# Antibody replacements against an HTH lysR-type domain-containing protein

The target is an HTH lysR-type domain-containing protein from Burkholderiales.

Target sequence: MSPGFSYRHLYYFWVVAKEGGMARAAERLGMAVQTVSTQVRELERSLGYALLKPAGRGVVLTDAGLAAMRQAEQIFQRACQKFCV

Starting antibody Fv (heavy chain H:, light chain L:, each numbered sequentially): VH: QVQLQESGPGLVKPSETLSLTCTVSGGSSSNLLVSWVRQPPGKGLEWIGYISDSGNTNYNPSLKSRLTISVDMSKSQFSLTLSSATAADTAVYYCARIDQISGGGTMEYWGQGTLVTVSS VL: DIVMTQSPLSLPVTPGEPASISCRSSQSLQFSEGLYLLAWYLQKPGQSPQLLIYLADLRASGVPDRFSGSGSGTDFTLKISRVEAEDVGVYYCMQALQPPYTFGQGTRLEIK

Computed backbone of the complex, before any changes:
């Protein structure tokens, strides 16, 4: 089944969620914060749901974001499934 | 900041056991995956194996019969032993941390390396 | 085992000029659509390897933007837009997809 979203956009979202914010994710990825933010917005547009919401100075996952995060973990941890988590 | 440091004797006699320790500091102590890599002088890199903080291992099949990797998380120490050493085991030995974000077996943080010479 | 093959093995370069290193894998490094588990390392003289590129095209922290990675499937390229004296060393590609993780033979970059 072809996904209705980019795996690369999902990867950037996954990093944002794991790092707990756009700025930390951007630093980890070697990208500008605006670029990371744009990639996550592209994913949200593709899925039709917001995945993040503001929480103080950072972000937290929406309910859709939690579901997407679980899916992303299964996808991106598969090659190192027993050893990379 | 993540730091790794290898230690052990620089000289090992043939047929004896090569033993090394890697001490890891900085970074998260959870989901810690430490890899060992060696490089014979003037030659390329060979992955030896890895171990997780929970003790799960994966060994290069080329070395598996002689290889043990272990962890003592109370000391953040990762140990490598290679039995029945020969001159072919002479190399610089590195420990490195596999980084989850970089993906798969990608090693982002490396120790300085320590030369082990197998000679009589 | 996945075999990694680099070319050239020796790369003399005039400072300020571009450099390009090729890496080919014996099987696809695709982890998921559009994502390839290929890393590039630089080992400067007397130093440990350092990560330059991960996921085929993302720069590691602190790596200058003159370094870029590209490629897909089994064919990957590292490019240096303008070689500097500090770039001297041996460049390795590595497949990070599955154990045993395997390296290319290395490309020695030298200033001529």
């Amino acid at each position: 089944m072809s996904p209705g979203f980019s795996y690369r956009h999902l990867y950037y979202f996954w990093v944002v969620a794991k790092e707990g914010g756009m700025a930390r994710a951007a630093e980890r990825l070697g990208m500008a914060v605006q670029t990371v933010s744009t990639q996550v917005r592209e994913l949200e547009r593709s899925l039709g749901y917001a995945l993040l919401k503001p929480a103080g100075r950072g972000v937290v996952l929406t309910d859709a974001g939690l579901a997407a995060m679980r899916q992303a973990e299964q996808i991106f941890q598969r090659a190192c499934q027993k050893f990379c988590v | 900041q993540v730091q790794l440091q290898e230690s052990g004797p620089g000289l090992v006699k043939p047929s004896e056991t090569l033993s090394l320790t890697c001490t890891v500091s900085g970074g998260s102590s959870s989901n810690l995956l430490v890899s060992w890599v060696r490089q014979p002088p003037g030659k390329g890199l060979e992955w030896i194996g890895y171990i997780s903080d929970s003790g799960n291992t994966n060994y290069n099949p080329s070395l598996k019969s002689r290889l043990t990797i272990s962890v003592d998380m109370s000391k953040s120490q990762f140990s490598l032993t290679l039995s029945s050493a020969t001159a072919a085991d002479t190399a610089v030995y590195y420990c490195a941390r596999i980084d989850q974000i970089s993906g798969g077996g990608t090693m982002e943080y490396w120790g300085q390396g320590t030369l082990v010479t197998v000679s009589s | 085992d996945i075999v990694m093959t680099q070319s050239p093995l020796s790369l003399p370069v005039t400072p300020g000029e571009p450099a390009s290193i090729s890496c080919r894998s014996s099987q696809s490094l695709q982890f998921s659509e559009g994502l390839y588990l290929l890393a590039w390392y630089l080992q400067k003289p007397g130093q440990s390897p350092q990560l330059l590129i991960y996921l085929a095209d993302l720069r590691a922290s602190g790596v200058p933007d003159r370094f870029s990675g590209s490629g897909s499937g089994t064919d990957f390229t590292l490019k240096i837009s303008r070689v500097e004296a500090e770039d001297v060393g041996v460049y390795y590609c590595m497949q990070a997809l599955q154990p045993p993780y395997t390296f290319g033979q290395g490309t020695r970059l030298e200033i001529k």

All structures and outcomes here are computed predictions, and none has been checked by experiment.

## H:I101E

What does H:I101E do in CDR-H3?

Prediction: It is predicted to be harmful. The isoleucine packs against target W14 and R28 and forms a backbone hydrogen bond to target Y11, while the variant cannot be placed reliably. A carboxylate probably suits this partly aromatic surface poorly.

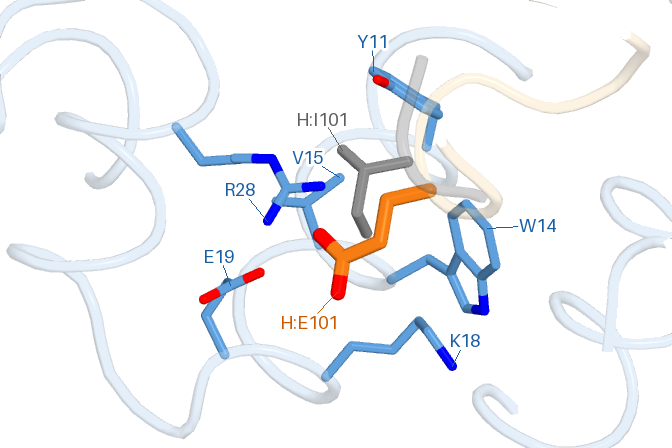
H:I101E overlaid on the earlier pose, with the old side chain gray, the new one orange and target residues, including W14 and R28, blue. Only one of the repeated predictions is pictured each time, with dashes for its possible hydrogen bonds; only those that persist from model to model count as bonds in the text.

## L:F31P and L:S32Y

How do L:F31P and L:S32Y fare in CDR-L1?

Prediction: The pair is inferior by the score. L:F31 lies against target I75, F76, R78 and A79, and L:S32 against target Y7; the variant's pose is uncertain. Proline may cost aromatic packing or tyrosine may crowd the site.

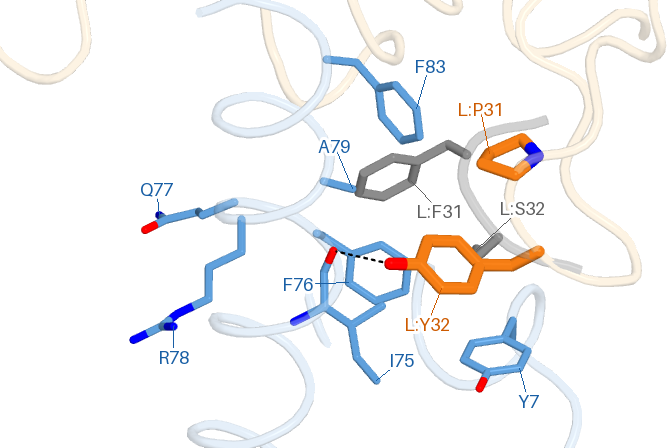
L:F31P and L:S32Y with target Y7, F76 and A79.

## H:T57M and H:G105E

What follows from H:T57M in CDR-H2 with H:G105E in CDR-H3?

Prediction: They are predicted to be harmful, so the start remains the running best. Neither original residue touches the target steadily, and the variant has no dependable pose, so contacts do not explain the result.

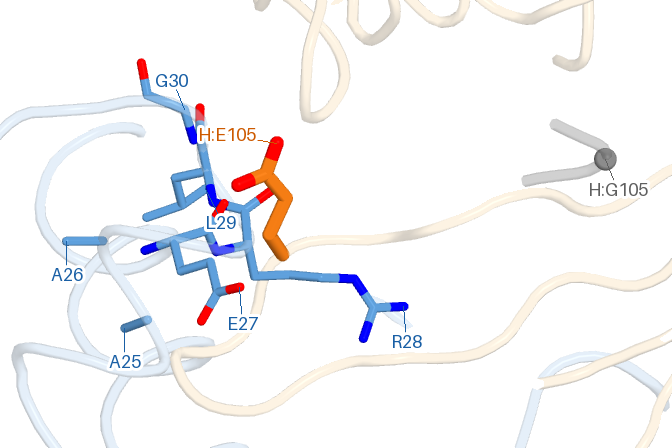
H:G105E overlaid on the earlier pose, with target E27, R28 and L29.

## H:L33Y and H:S102R

What if H:L33Y in CDR-H1 accompanies H:S102R in CDR-H3?

Prediction: This variant is superior by the score and becomes the running best. The pose shifts: H:Y33 meets target A79 where leucine meets target F83, and L:L97 gains target K82. Unlike the unengaged serine, H:R102 packs against target R28 and hydrogen-bonds to its backbone. That may outweigh the nearness of two positive charges, though neither replacement can be credited alone.

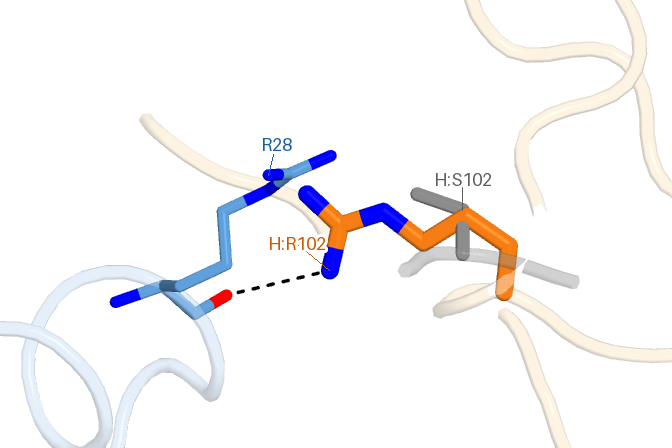
H:S102R with target R28.

## H:G104D and H:G105N

How does CDR-H3 respond to H:G104D and H:G105N?

Prediction: The pair is predicted to be very harmful. In the running best, H:G104 grazes target R78, A79 and Q81, and H:G105 shares a backbone hydrogen bond with target A79. No reliable pose emerges for the variant, perhaps because the loop needs glycine's compactness or flexibility.

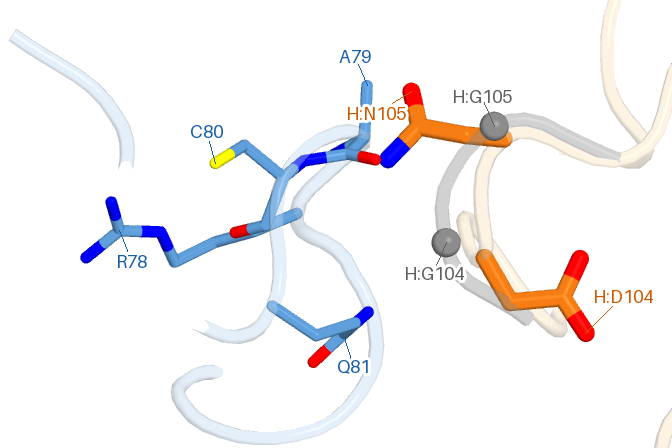
H:G104D and H:G105N overlaid on the earlier pose, with target R78, A79 and Q81.

## H:G104Y and L:Y101W

What about H:G104Y with L:Y101W in CDR-L3?

Prediction: By the score, this variant is far inferior. Its placement is uncertain. L:Y101 hydrogen-bonds to the backbone of target A79, and tryptophan lacks its hydroxyl. A ring replacing the lightly touching H:G104 may also be too bulky.

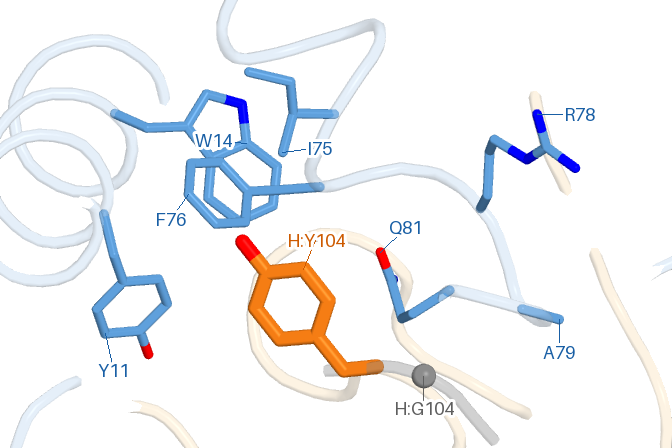
H:G104Y overlaid on the earlier pose, with target W14, F76 and A79.

## H:G105R and L:Y101V

Where do H:G105R and L:Y101V lead?

Prediction: They are predicted to be strongly harmful. Both original residues hydrogen-bond to the backbone of target A79, and the variant finds no trustworthy pose. Valine cannot supply tyrosine's side-chain bond, and arginine may disturb the loop.

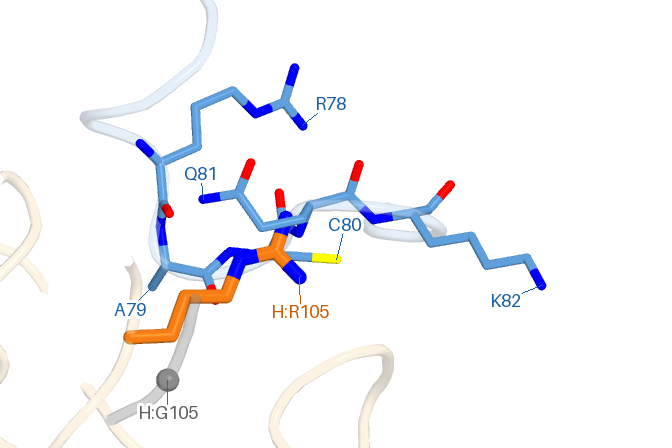
H:G105R overlaid on the earlier pose, with target R78, A79 and K82.

## H:I101K

What is the effect of H:I101K?

Prediction: It is far inferior by the score. Isoleucine now rests against target W14, V15, K18 and R28, whereas lysine leaves the pose unresolved. Since both charges fare badly here, the site probably prefers a nonpolar side chain.

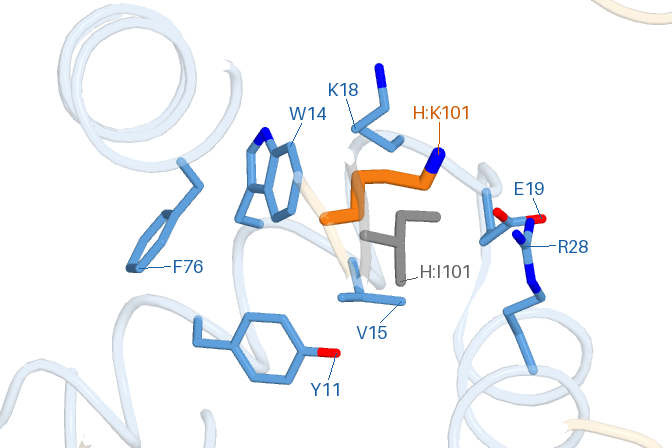
H:I101K overlaid on the earlier pose, with target W14, K18 and R28.

## L:E33L and L:L37V

What do L:E33L and L:L37V do in CDR-L1?

Prediction: Together they are predicted to be harmful. Either residue at L:33 only brushes target Y7. The shorter L:V37 loses leucine's contact with target Q81, and L:L97 loses target K82, so reduced packing is a plausible cause.

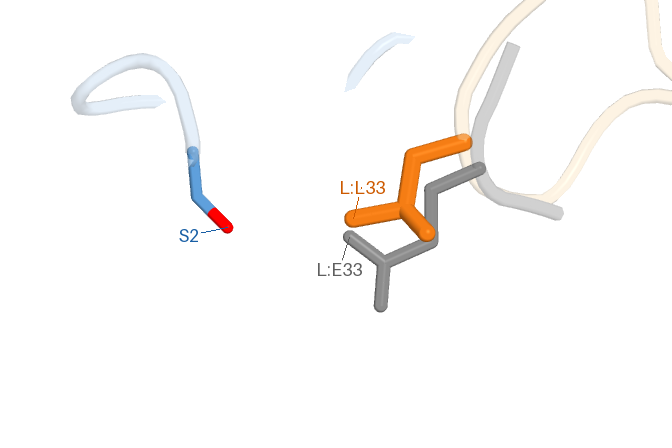
L:E33L with target S2.

## L:L35M and L:Y54E

How does L:L35M in CDR-L1 fare alongside the framework replacement L:Y54E?

Prediction: The combination is far inferior by the score. L:L35 sits against target Y7, R8 and F76, and L:Y54 skims target Y11, R28 and L29. The variant cannot be positioned with confidence; either losing leucine's shape or adding a charge could be responsible.

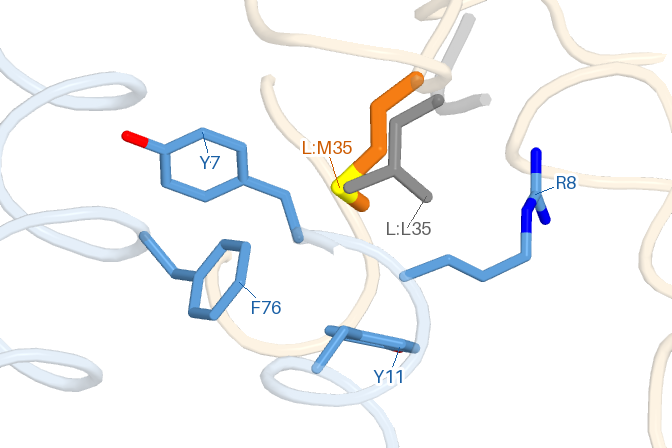
L:L35M with target Y7, R8 and F76.

## L:Y54F

What happens with L:Y54F alone?

Prediction: It is predicted to be helpful and joins the running best. Tyrosine's glancing contacts give way to phenylalanine packing against target L29. Removing the hydroxyl may let the ring settle on this nonpolar neighbor, which glutamate would suit poorly.

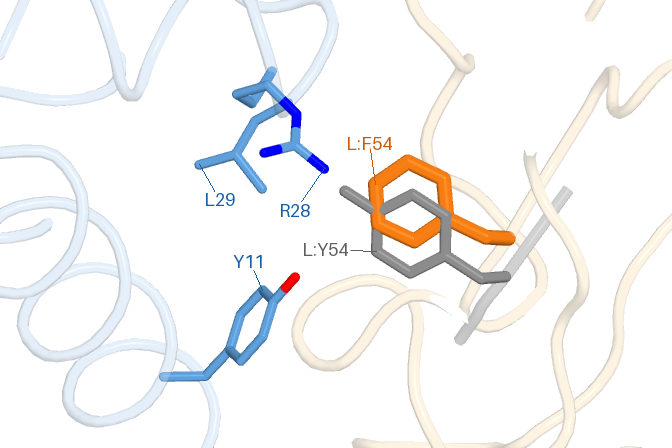
L:Y54F with target Y11, R28 and L29.

## L:E33D

What does L:E33D change?

Prediction: The variant is superior by the score and is carried forward. Aspartate keeps the negative charge on a shorter side chain. Both residues make only faint contact with target Y7, leaving the gain unexplained.

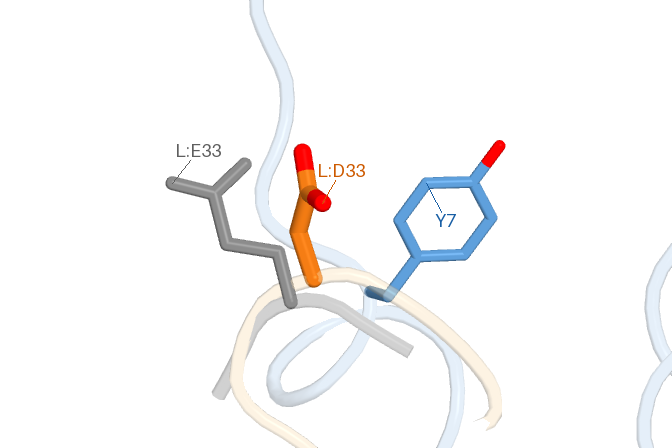
L:E33D with target Y7.

## H:Y50V, H:I101A and L:Q98F

What comes of combining H:Y50V in CDR-H2, H:I101A in CDR-H3 and L:Q98F in CDR-L3?

Prediction: The trio is predicted to be very harmful. Alanine keeps the contacts with target Y11 and W14 but loses V15 and K18, and L:F98 lacks glutamine's contact with target F83. The pose shifts, moving H:50 from target A79 to V85 and breaking the bond between H:G105 and target A79. Lost packing may matter most, but no replacement is isolated.

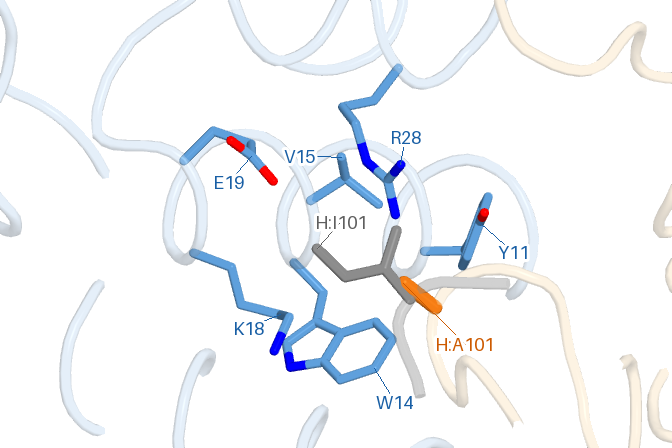
H:I101A with target W14, V15 and K18.

## H:Y50I, H:G103L and L:S32L

What comes of H:Y50I with H:G103L in CDR-H3 and L:S32L in CDR-L1?

Prediction: Superior by the score, this variant becomes the running best. H:L103 packs against target Y11, W14 and F76, where glycine has no steady contact. H:50 moves from target A79 to C84, and L:32 stays on target Y7.

As the pose shifts, H:Y33, H:N56 and H:N58 gain target V85, while H:Y33 and H:G105 lose target A79 and L:F31 loses target Q81. The preceding variant shares those losses, so covering the aromatic patch while keeping H:I101 may make the difference, though the three replacements are only assessed together.

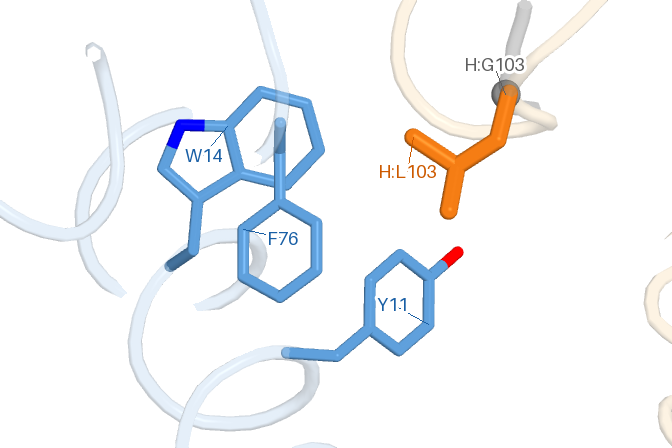
H:G103L with target Y11, W14 and F76.

## H:I101Y

How does H:I101Y compare with the running best?

Prediction: It is inferior by the score. Tyrosine keeps isoleucine's contacts and adds packing and a hydrogen bond with target E19. However, H:E108 loses its salt bridge to target R28, and L:R59 its hydrogen bonds to target G30. The larger ring seems to gain locally at its neighbors' expense.

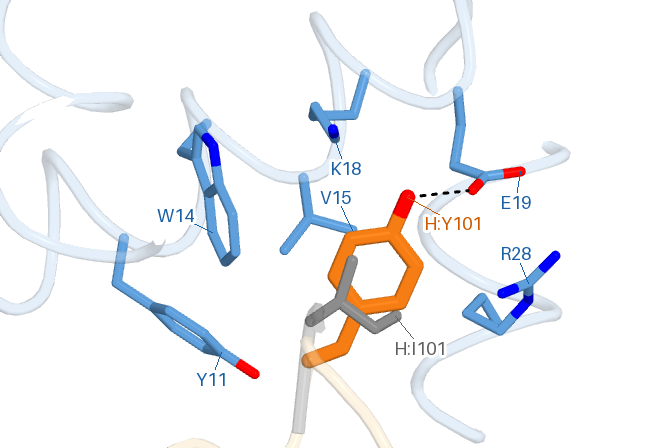
H:I101Y with target W14, E19 and R28.

## What does this target want from a binder?

The overall best carries H:L33Y, H:Y50I, H:S102R, H:G103L, L:S32L, L:E33D and L:Y54F. It is far superior to the start by the score, and its interface is predicted with confidence.

Final sequence: VH: QVQLQESGPGLVKPSETLSLTCTVSGGSSSNLYVSWVRQPPGKGLEWIGIISDSGNTNYNPSLKSRLTISVDMSKSQFSLTLSSATAADTAVYYCARIDQIRLGGTMEYWGQGTLVTVSS VL: DIVMTQSPLSLPVTPGEPASISCRSSQSLQFLDGLYLLAWYLQKPGQSPQLLIFLADLRASGVPDRFSGSGSGTDFTLKISRVEAEDVGVYYCMQALQPPYTFGQGTRLEIK

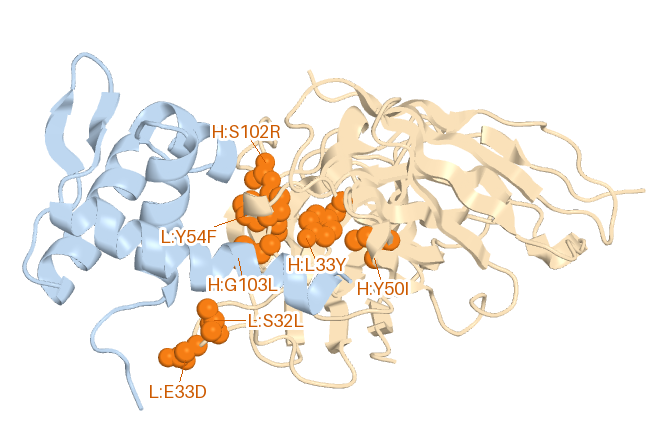
The final complex, with the target pale blue, the binder pale orange and side chains that differ from the start as orange spheres.

The predictions favor nonpolar packing on the target's helices. Medium-sized aliphatic side chains are central, with H:I101 on target W14, V15, K18 and R28, and H:L103 on target Y11, W14 and F76. L:F31, L:L32 and L:L35 cover the surface around target Y7 and F76, L:F54 meets target L29, and H:Y33 and H:I50 cover the region around target C84.

Polar contacts complete the modelled interface. Acidic H:D99 and H:E108 pair with target R28, and L:D57 with target R8. H:R102, L:R59 and L:Y101 hydrogen-bond to the target backbone at R28, G30 and F83, respectively.

The predictions most directly disfavor a charge or a bulky ring at H:101. Less certainly, because the evidence comes from combined replacements, they disfavor shrinking H:I101 or L:L37, placing an acid at L:54, and replacing H:G104, H:G105, L:F31 or L:Y101.